Target, a winged helix-turn-helix domain-containing protein from Streptomyces: MGKNDMPVIDPRGPQLVYMVVADHIAGQIADRQLKPGSRLPGELALAAAYGIARMTASRAVRELRERGLVHTVVGKGTFVVEPSADGPDNDE

Starting minibinder: SERARMKRAASQMFTDFLVEMADLEAELIEQGLSDEETSRRFAAFAREYFAESDRRFGPEFREEA

Computed backbone of the complex, before any changes:
Amino acid sequence: MGKNDMPVIDPRGPQLVYMVVADHIAGQIADRQLKPGSRLPGELALAAAYGIARMTASRAVRELRERGLVHTVVGKGTFVVEPSADGPDNDE
Amino acid sequence: SERARMKRAASQMFTDFLVEMADLEAELIEQGLSDEETSRRFAAFAREYFAESDRRFGPEFREEA
Repeated sequence: MGKNDMPVIDPRGPQLVYMVVADHIAGQIADRQLKPGSRLPGELALAAAYGIARMTASRAVRELRERGLVHTVVGKGTFVVEPSADGPDNDE
Repeated sequence: SERARMKRAASQMFTDFLVEMADLEAELIEQGLSDEETSRRFAAFAREYFAESDRRFGPEFREEA
């Protein structure tokens, strides 16, 4: 019950960390540093790159998918979504 | 400004590193390495990147996440 010096759950724990990582990658996509169609590293590689737990990297990728910034192709990996038509829906 | 230019350069170096990690991952999958060996290769590559980044820009730029 805390006598073994267990850390208090920090509101900025792993959940906040995955959001920070997701925001960082989102910024690189927005800046075009990560180009549309680029392959994002998988969970193990991403965890190594950011120095985070594998599950934290998994949550970050899930966040990016939920935002529509990346998509996963089974058997191939996760890729930056290509912008739709560079324009509005009706210019085609 | 000089600080802004350094920040952009450090950011681009990290982005290039992510692309390189994805390329490394594809190569290691073809080799059929175990997850443990693959993780060691990723960790080693990441360590070399961070050492190089620190040499070029200093540690203050890698905490921009």

All structures and effects on binding described here were computational predictions, not measurements.

## Mutant 1: Thr15Ala

Thr15Ala, in the binder's first helix, was predicted to stabilize the complex. Threonine had hydrogen bonded to target Gln28 and Gln33. Alanine gave up those bonds but still lay against target Gln33 and Leu34, while binder Ser11 gained hydrogen bonds to Gln28 and the backbone of binder Arg8 bonded to Gln33. The smaller side chain probably let these neighbours engage the glutamines. This mutant became the parent, the best design so far and the base for further edits.

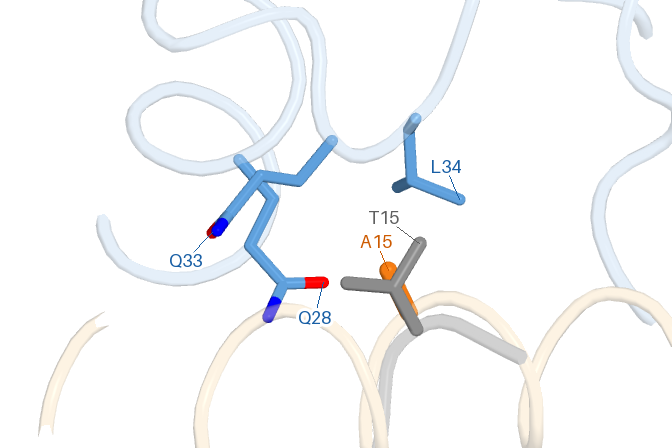
Thr15Ala, with the old side chain in gray, the new one in orange, and target Gln28, Gln33 and Leu34 in blue. The close-ups each come from a single predicted structure, whose polar contacts are dashed; the discussion ignores those that don't recur across predictions.

## Mutant 2: Glu25Leu

Glu25Leu, further along the first helix, had a strongly negative predicted effect. Glutamate had accepted a hydrogen bond from the backbone of target Gly42, which a leucine side chain cannot do. The mutant could not be placed reliably on the target, suggesting that this polar contact anchored the binder. The parent stayed.

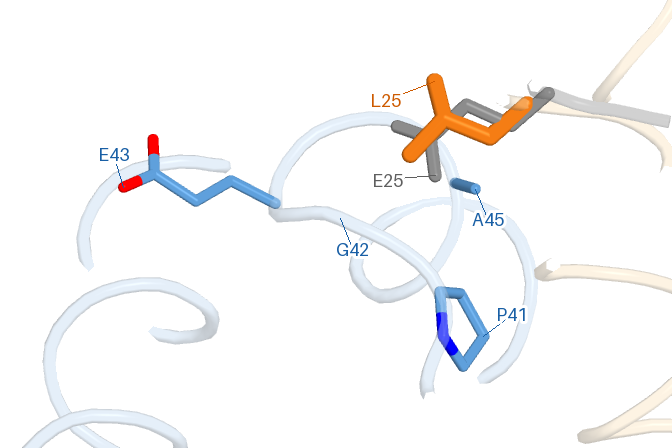
Glu25Leu laid onto the parent's pose, with target Pro41, Gly42, Glu43 and Ala45.

## Mutant 3: Ala43Lys and Glu64Leu

Ala43Lys in the second helix and Glu64Leu in the C-terminal loop together outperformed the parent in silico. Neither original residue had made a lasting target contact. Leu64 now rested against target Tyr50, a suitable partner for a nonpolar side chain, and Lys43 grazed target Ala48. Binder Glu63 gained a hydrogen bond to target His24, while contacts with target Asp5 and Met6 were lost. The gain could not be assigned to either edit, and both were carried forward.

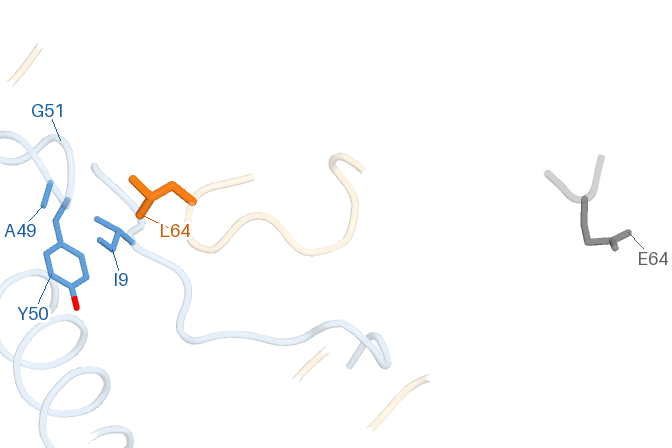
Glu64Leu with target Ile9, Ala49, Tyr50 and Gly51, the old binder laid onto the new pose.

## Mutant 4: Arg8Ala

Arg8Ala, early in the first helix, left predicted stability about the same. Both residues bonded to target Gln33 through their backbone, which likely made the arginine side chain dispensable. Binder Thr38 and Ser39 picked up contacts with target Leu44 without evident benefit, and the edit was not kept.

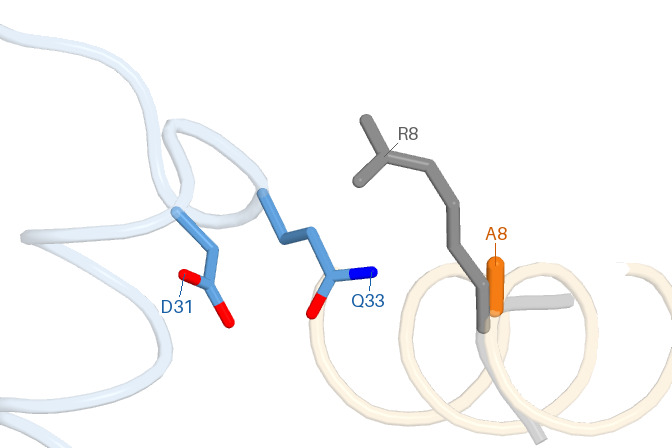
Arg8Ala beside target Asp31 and Gln33.

## Mutant 5: Ala15Met

Ala15Met was predicted to destabilize the complex. Methionine touched target Gln28 and Leu34, where alanine had touched Gln33 and Leu34. The hydrogen bonds that had arrived with alanine, from binder Arg8 to target Gln33 and from binder Ser11 to target Gln28, disappeared. Extra bulk seemed to crowd this polar network, so Ala15 remained.

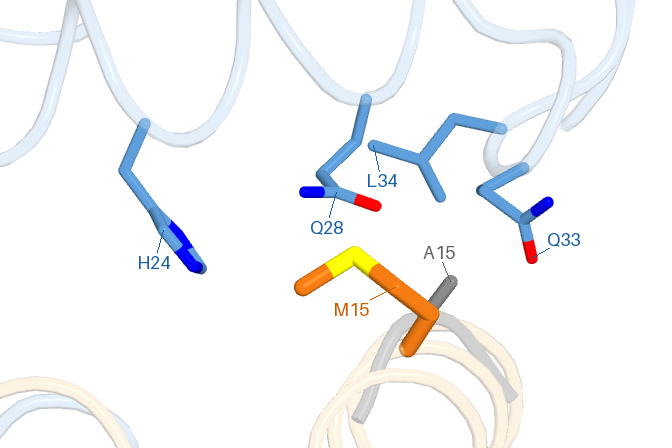
Ala15Met among target His24, Gln28, Gln33 and Leu34.

## Mutant 6: Phe14Gln

With Phe14Gln in the first helix, the binder underperformed the parent in silico. The phenyl ring had nestled against target His24 and Tyr50, whereas glutamine hydrogen bonded to target Gln28 and Tyr50. Polar groups must shed water to form such bonds, and these apparently did not repay the lost aromatic packing. Phe14 was retained.

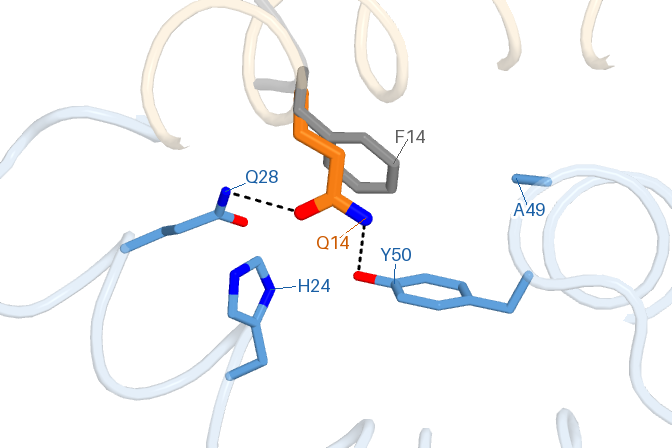
Phe14Gln with target His24, Gln28, Ala49 and Tyr50.

## Mutant 7: Met21Val

The predicted effect of Met21Val, also in the first helix, was negative. Methionine had spanned target Pro41 and Ala45, but valine reached only Pro41. It was probably too short to cover this nonpolar patch, and a new contact between binder Phe42 and target Ala48 did not compensate. The edit was dropped.

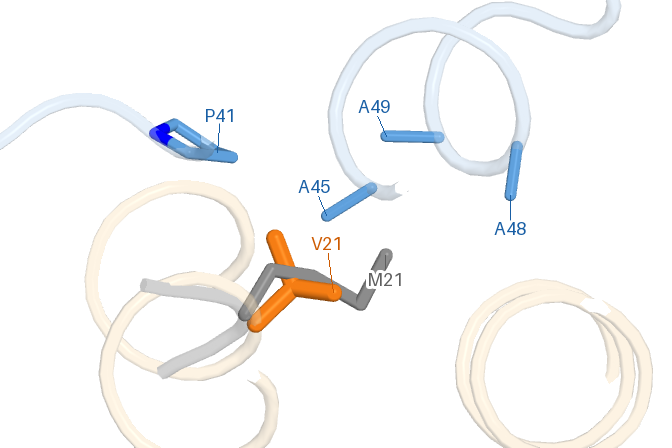
Met21Val facing target Pro41, Ala45, Ala48 and Ala49.

## Mutant 8: Arg8Lys and Met21Trp

Arg8Lys combined with Met21Trp underperformed in silico. Lys8 preserved the backbone bond to target Gln33, and Trp21 met target Pro41 and Ala45 as methionine had. Elsewhere, binder Phe17 lost target Ala49, binder Phe42 shifted from target Leu44 toward Ala48, and binder Asp35 lost its salt bridge to target Arg54. These changes may have outweighed new contacts from binder Asp23 and Ala26 to target Arg39. Neither edit was kept.

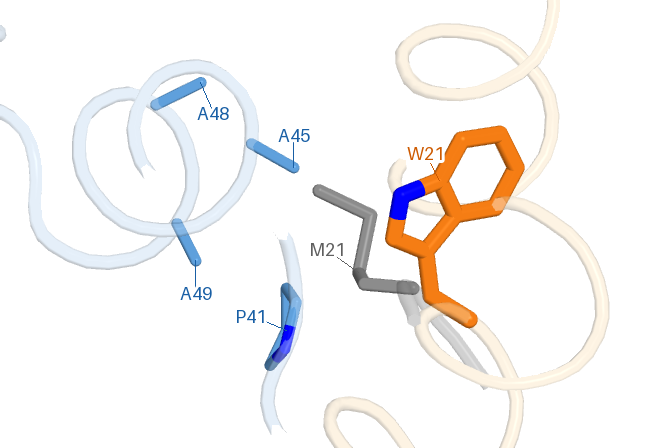
Met21Trp in the double mutant, with target Pro41, Ala45, Ala48 and Ala49.

## Mutant 9: Ala22Leu

Ala22Leu, in the first helix, had a negative predicted effect. Alanine had fitted closely against target loop residues Arg39, Leu40 and Pro41, with its backbone hydrogen bonded to Arg39. Leucine lost that bond and the Leu40 contact, and binder Gln12 and Ala15 loosened their hold on target Gln33 and Leu34. The larger side chain likely propped the helix away from the loop. The parent was unchanged.

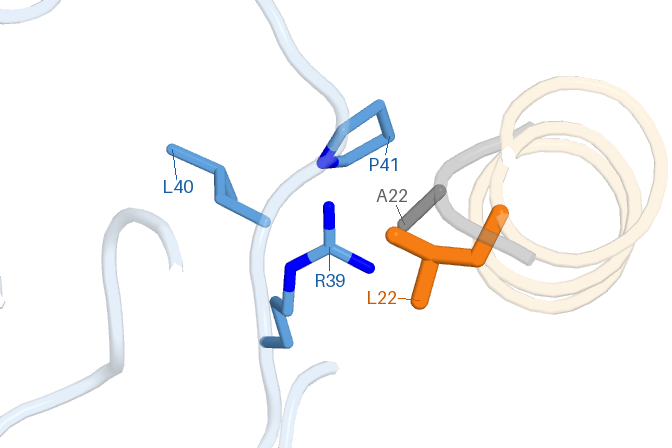
Ala22Leu against target Arg39, Leu40 and Pro41.

## Mutant 10: Phe61Tyr

Phe61Tyr, in the binder's C-terminal loop, was neutral in silico. Neither ring engaged the target consistently, so the added hydroxyl presumably had nothing to contribute. The edit was not adopted.

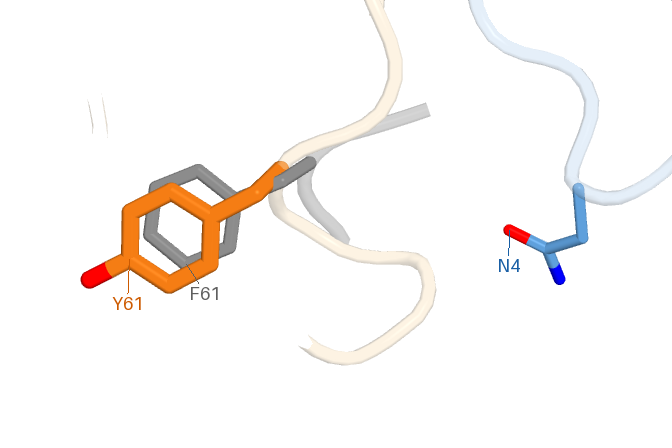
Phe61Tyr with target Asn4.

## Mutant 11: Met21Trp

Met21Trp alone was predicted to destabilize the complex greatly. Tryptophan again touched target Pro41 and Ala45, but binder Asp35 and Phe42 both left target Leu44, and the salt bridge from Asp35 to target Arg54 broke. Phe42 met target Ala48 and Ala49 instead, suggesting that the bulky indole displaced the second helix. The contacts did not establish why the penalty had been milder alongside Arg8Lys. Met21 stayed.

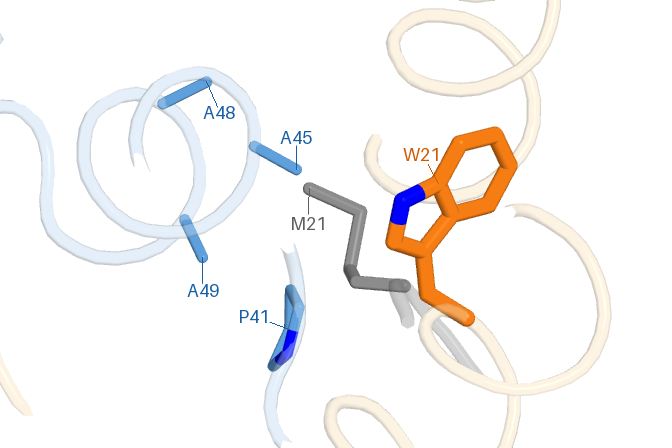
Met21Trp alone, with target Pro41, Ala45, Ala48 and Ala49.

## Mutant 12: Arg8Ser and Ala26Glu

Arg8Ser and Ala26Glu, toward opposite ends of the first helix, together made little predicted difference. Serine maintained the backbone bond to target Gln33. Glu26, like the alanine before it, only brushed target Arg39 and formed no salt bridge despite its complementary charge. Neither edit went forward.

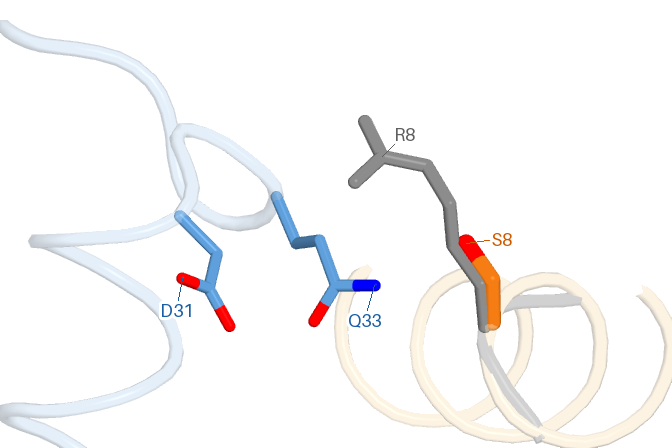
Arg8Ser beside target Asp31 and Gln33.

## Mutant 13: Arg3Trp and Phe17Met

The mutant carrying Arg3Trp and Phe17Met, both in the first helix, roughly matched the parent in silico. Position 3 had no persistent target contact with either side chain. Methionine took over the contact of Phe17 with target Ala49, suggesting that this spot did not require an aromatic ring. The parent was retained.

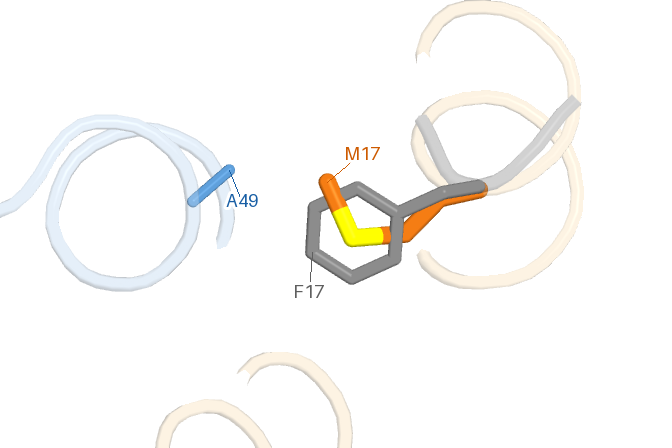
Phe17Met next to target Ala49.

## Mutant 14: Ala22Arg

For Ala22Arg, the predicted effect was strongly negative. Arginine hydrogen bonded to the backbone of target Arg39 and still touched Arg39 and Pro41, but no longer Leu40. Further away, the bonds from binder Arg8 to target Gln33 and from binder Ser11 to target Gln28 were lost. As with leucine, size was the likely problem, perhaps worsened by a positive charge beside target Arg39. Ala22 remained.

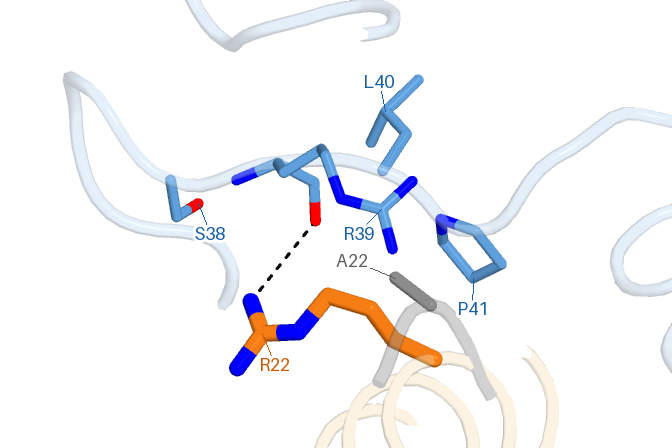
Ala22Arg with target Ser38, Arg39, Leu40 and Pro41.

## Mutant 15: Asp35Met

Asp35Met, early in the second helix, was predicted neither to stabilize nor to destabilize the complex. Methionine kept the contact with target Leu44 but gave up the salt bridge to target Arg54, while binder Ser39 also reached Leu44. Either the salt bridge contributed little or the added packing offset its loss. The edit was not kept.

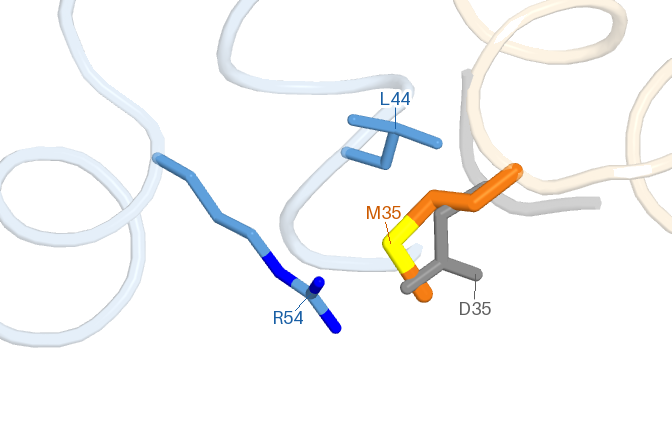
Asp35Met with target Leu44 and Arg54.

## Mutant 16: Phe42Leu

Phe42Leu, in the second helix, had a positive predicted effect. Leucine covered target Leu44 and Ala45 just as phenylalanine had. Around it, binder Met21 traded target Pro41 for Ala48, binder Asp23 formed a salt bridge with target Arg39, and binder Glu25 settled against target Gly42. A smaller hydrophobic side chain may have allowed both helices to seat more closely. This mutant became the parent.

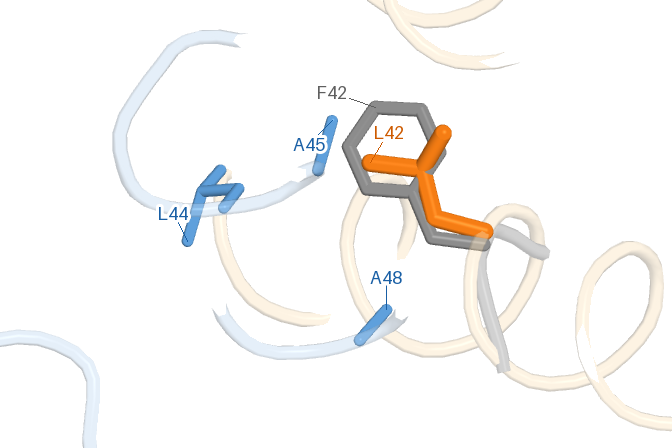
Phe42Leu facing target Leu44, Ala45 and Ala48.

## Mutant 17: Glu25Tyr

Glu25Tyr underperformed the new parent by a wide margin in silico. Glutamate had hydrogen bonded to the backbone of target Gly42, Leu44 and Ala45 at the start of a helix, where exposed amide groups suit a carboxylate. Tyrosine found no stable contact, and the binder adopted a different pose. Together with the leucine result, this pointed to an anchoring role for Glu25, which was retained.

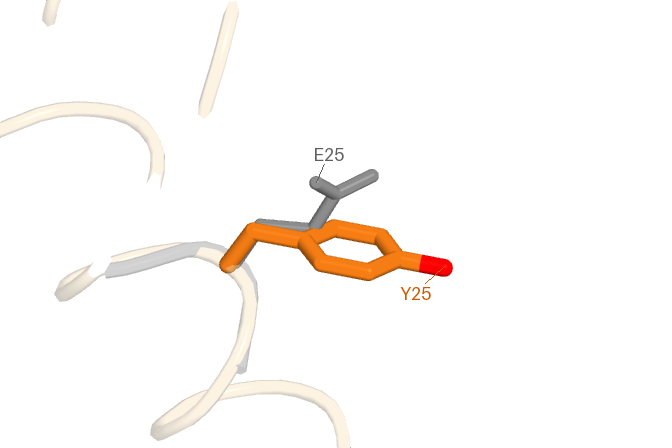
Glu25Tyr with the old binder laid onto the new pose and no target residue near enough to draw.

## Mutant 18: Lys43Trp

The predicted effect of Lys43Trp was neutral. Lysine had leaned on target Ala48, and tryptophan spread across target Ala47, Ala48 and Gly51. The contacts did not explain why wider coverage brought no gain. The parent kept Lys43.

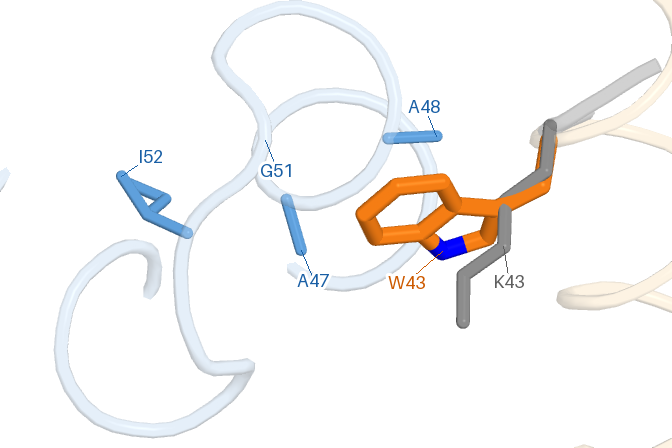
Lys43Trp with target Ala47, Ala48, Gly51 and Ile52.

## Mutant 19: Met21Ile

Met21Ile performed about as well as the parent in silico. Methionine had lain across target Ala45, Ala48 and Ala49, whereas isoleucine touched target Pro41 and Ala45, and binder Ala15 and Leu18 lost contact with target Leu34. Isoleucine may have offered more reach than valine without the bulk of tryptophan, although those residues were tested before Phe42Leu. The edit was not carried forward.

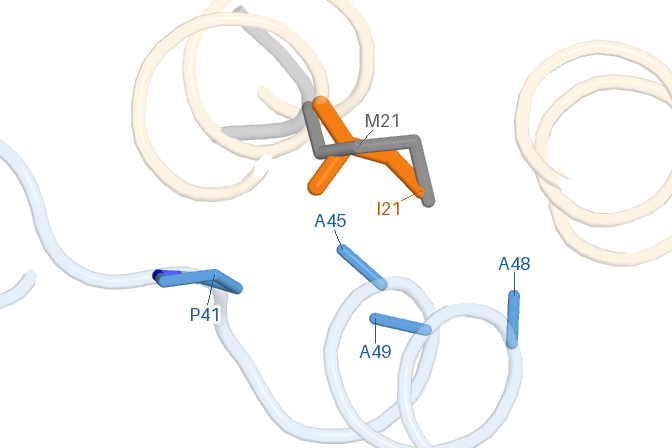
Met21Ile facing target Pro41, Ala45, Ala48 and Ala49.

## The best design and what the predictions favored

The best design was mutant 16, which carried Thr15Ala, Phe42Leu, Ala43Lys and Glu64Leu. It far outperformed the starting binder in silico, and its interface was predicted with confidence.

Final sequence: SERARMKRAASQMFADFLVEMADLEAELIEQGLSDEETSRRLKAFAREYFAESDRRFGPEFRELA

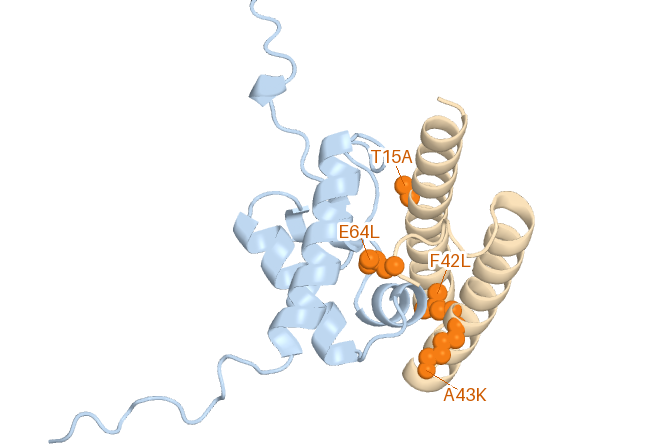
The final complex, with the target in pale blue, the binder in pale orange and side chains that differ from the start as orange spheres.

The predictions favored a glutamate at binder position 25, capping the target helix that begins just after Gly42. Leucine and tyrosine there were both heavily penalized. They also favored alanine where the first helix ran close to the target: at position 15, beside target Gln33 and Leu34, and at position 22, against target Arg39 to Pro41. Every larger residue tried at these sites did worse.

The nonpolar contacts called for matched side chains. Phenylalanine was preferred to glutamine at binder position 14, against target His24 and Tyr50. Position 21, over target Ala45, suited a medium-sized hydrophobic residue such as methionine or isoleucine, and position 42, on target Leu44 and Ala45, suited leucine better than phenylalanine. Binder Lys43 and Leu64 were favored as a pair, though tryptophan served about equally at 43. Binder positions 3, 8, 17, 26, 35 and 61 tolerated substitution without gain.

For predicted binding, the changes to avoid were removing the carboxylate at 25, adding bulk at 15 or 22, trading the ring at 14 for a polar side chain, and going as small as valine or as large as tryptophan at 21.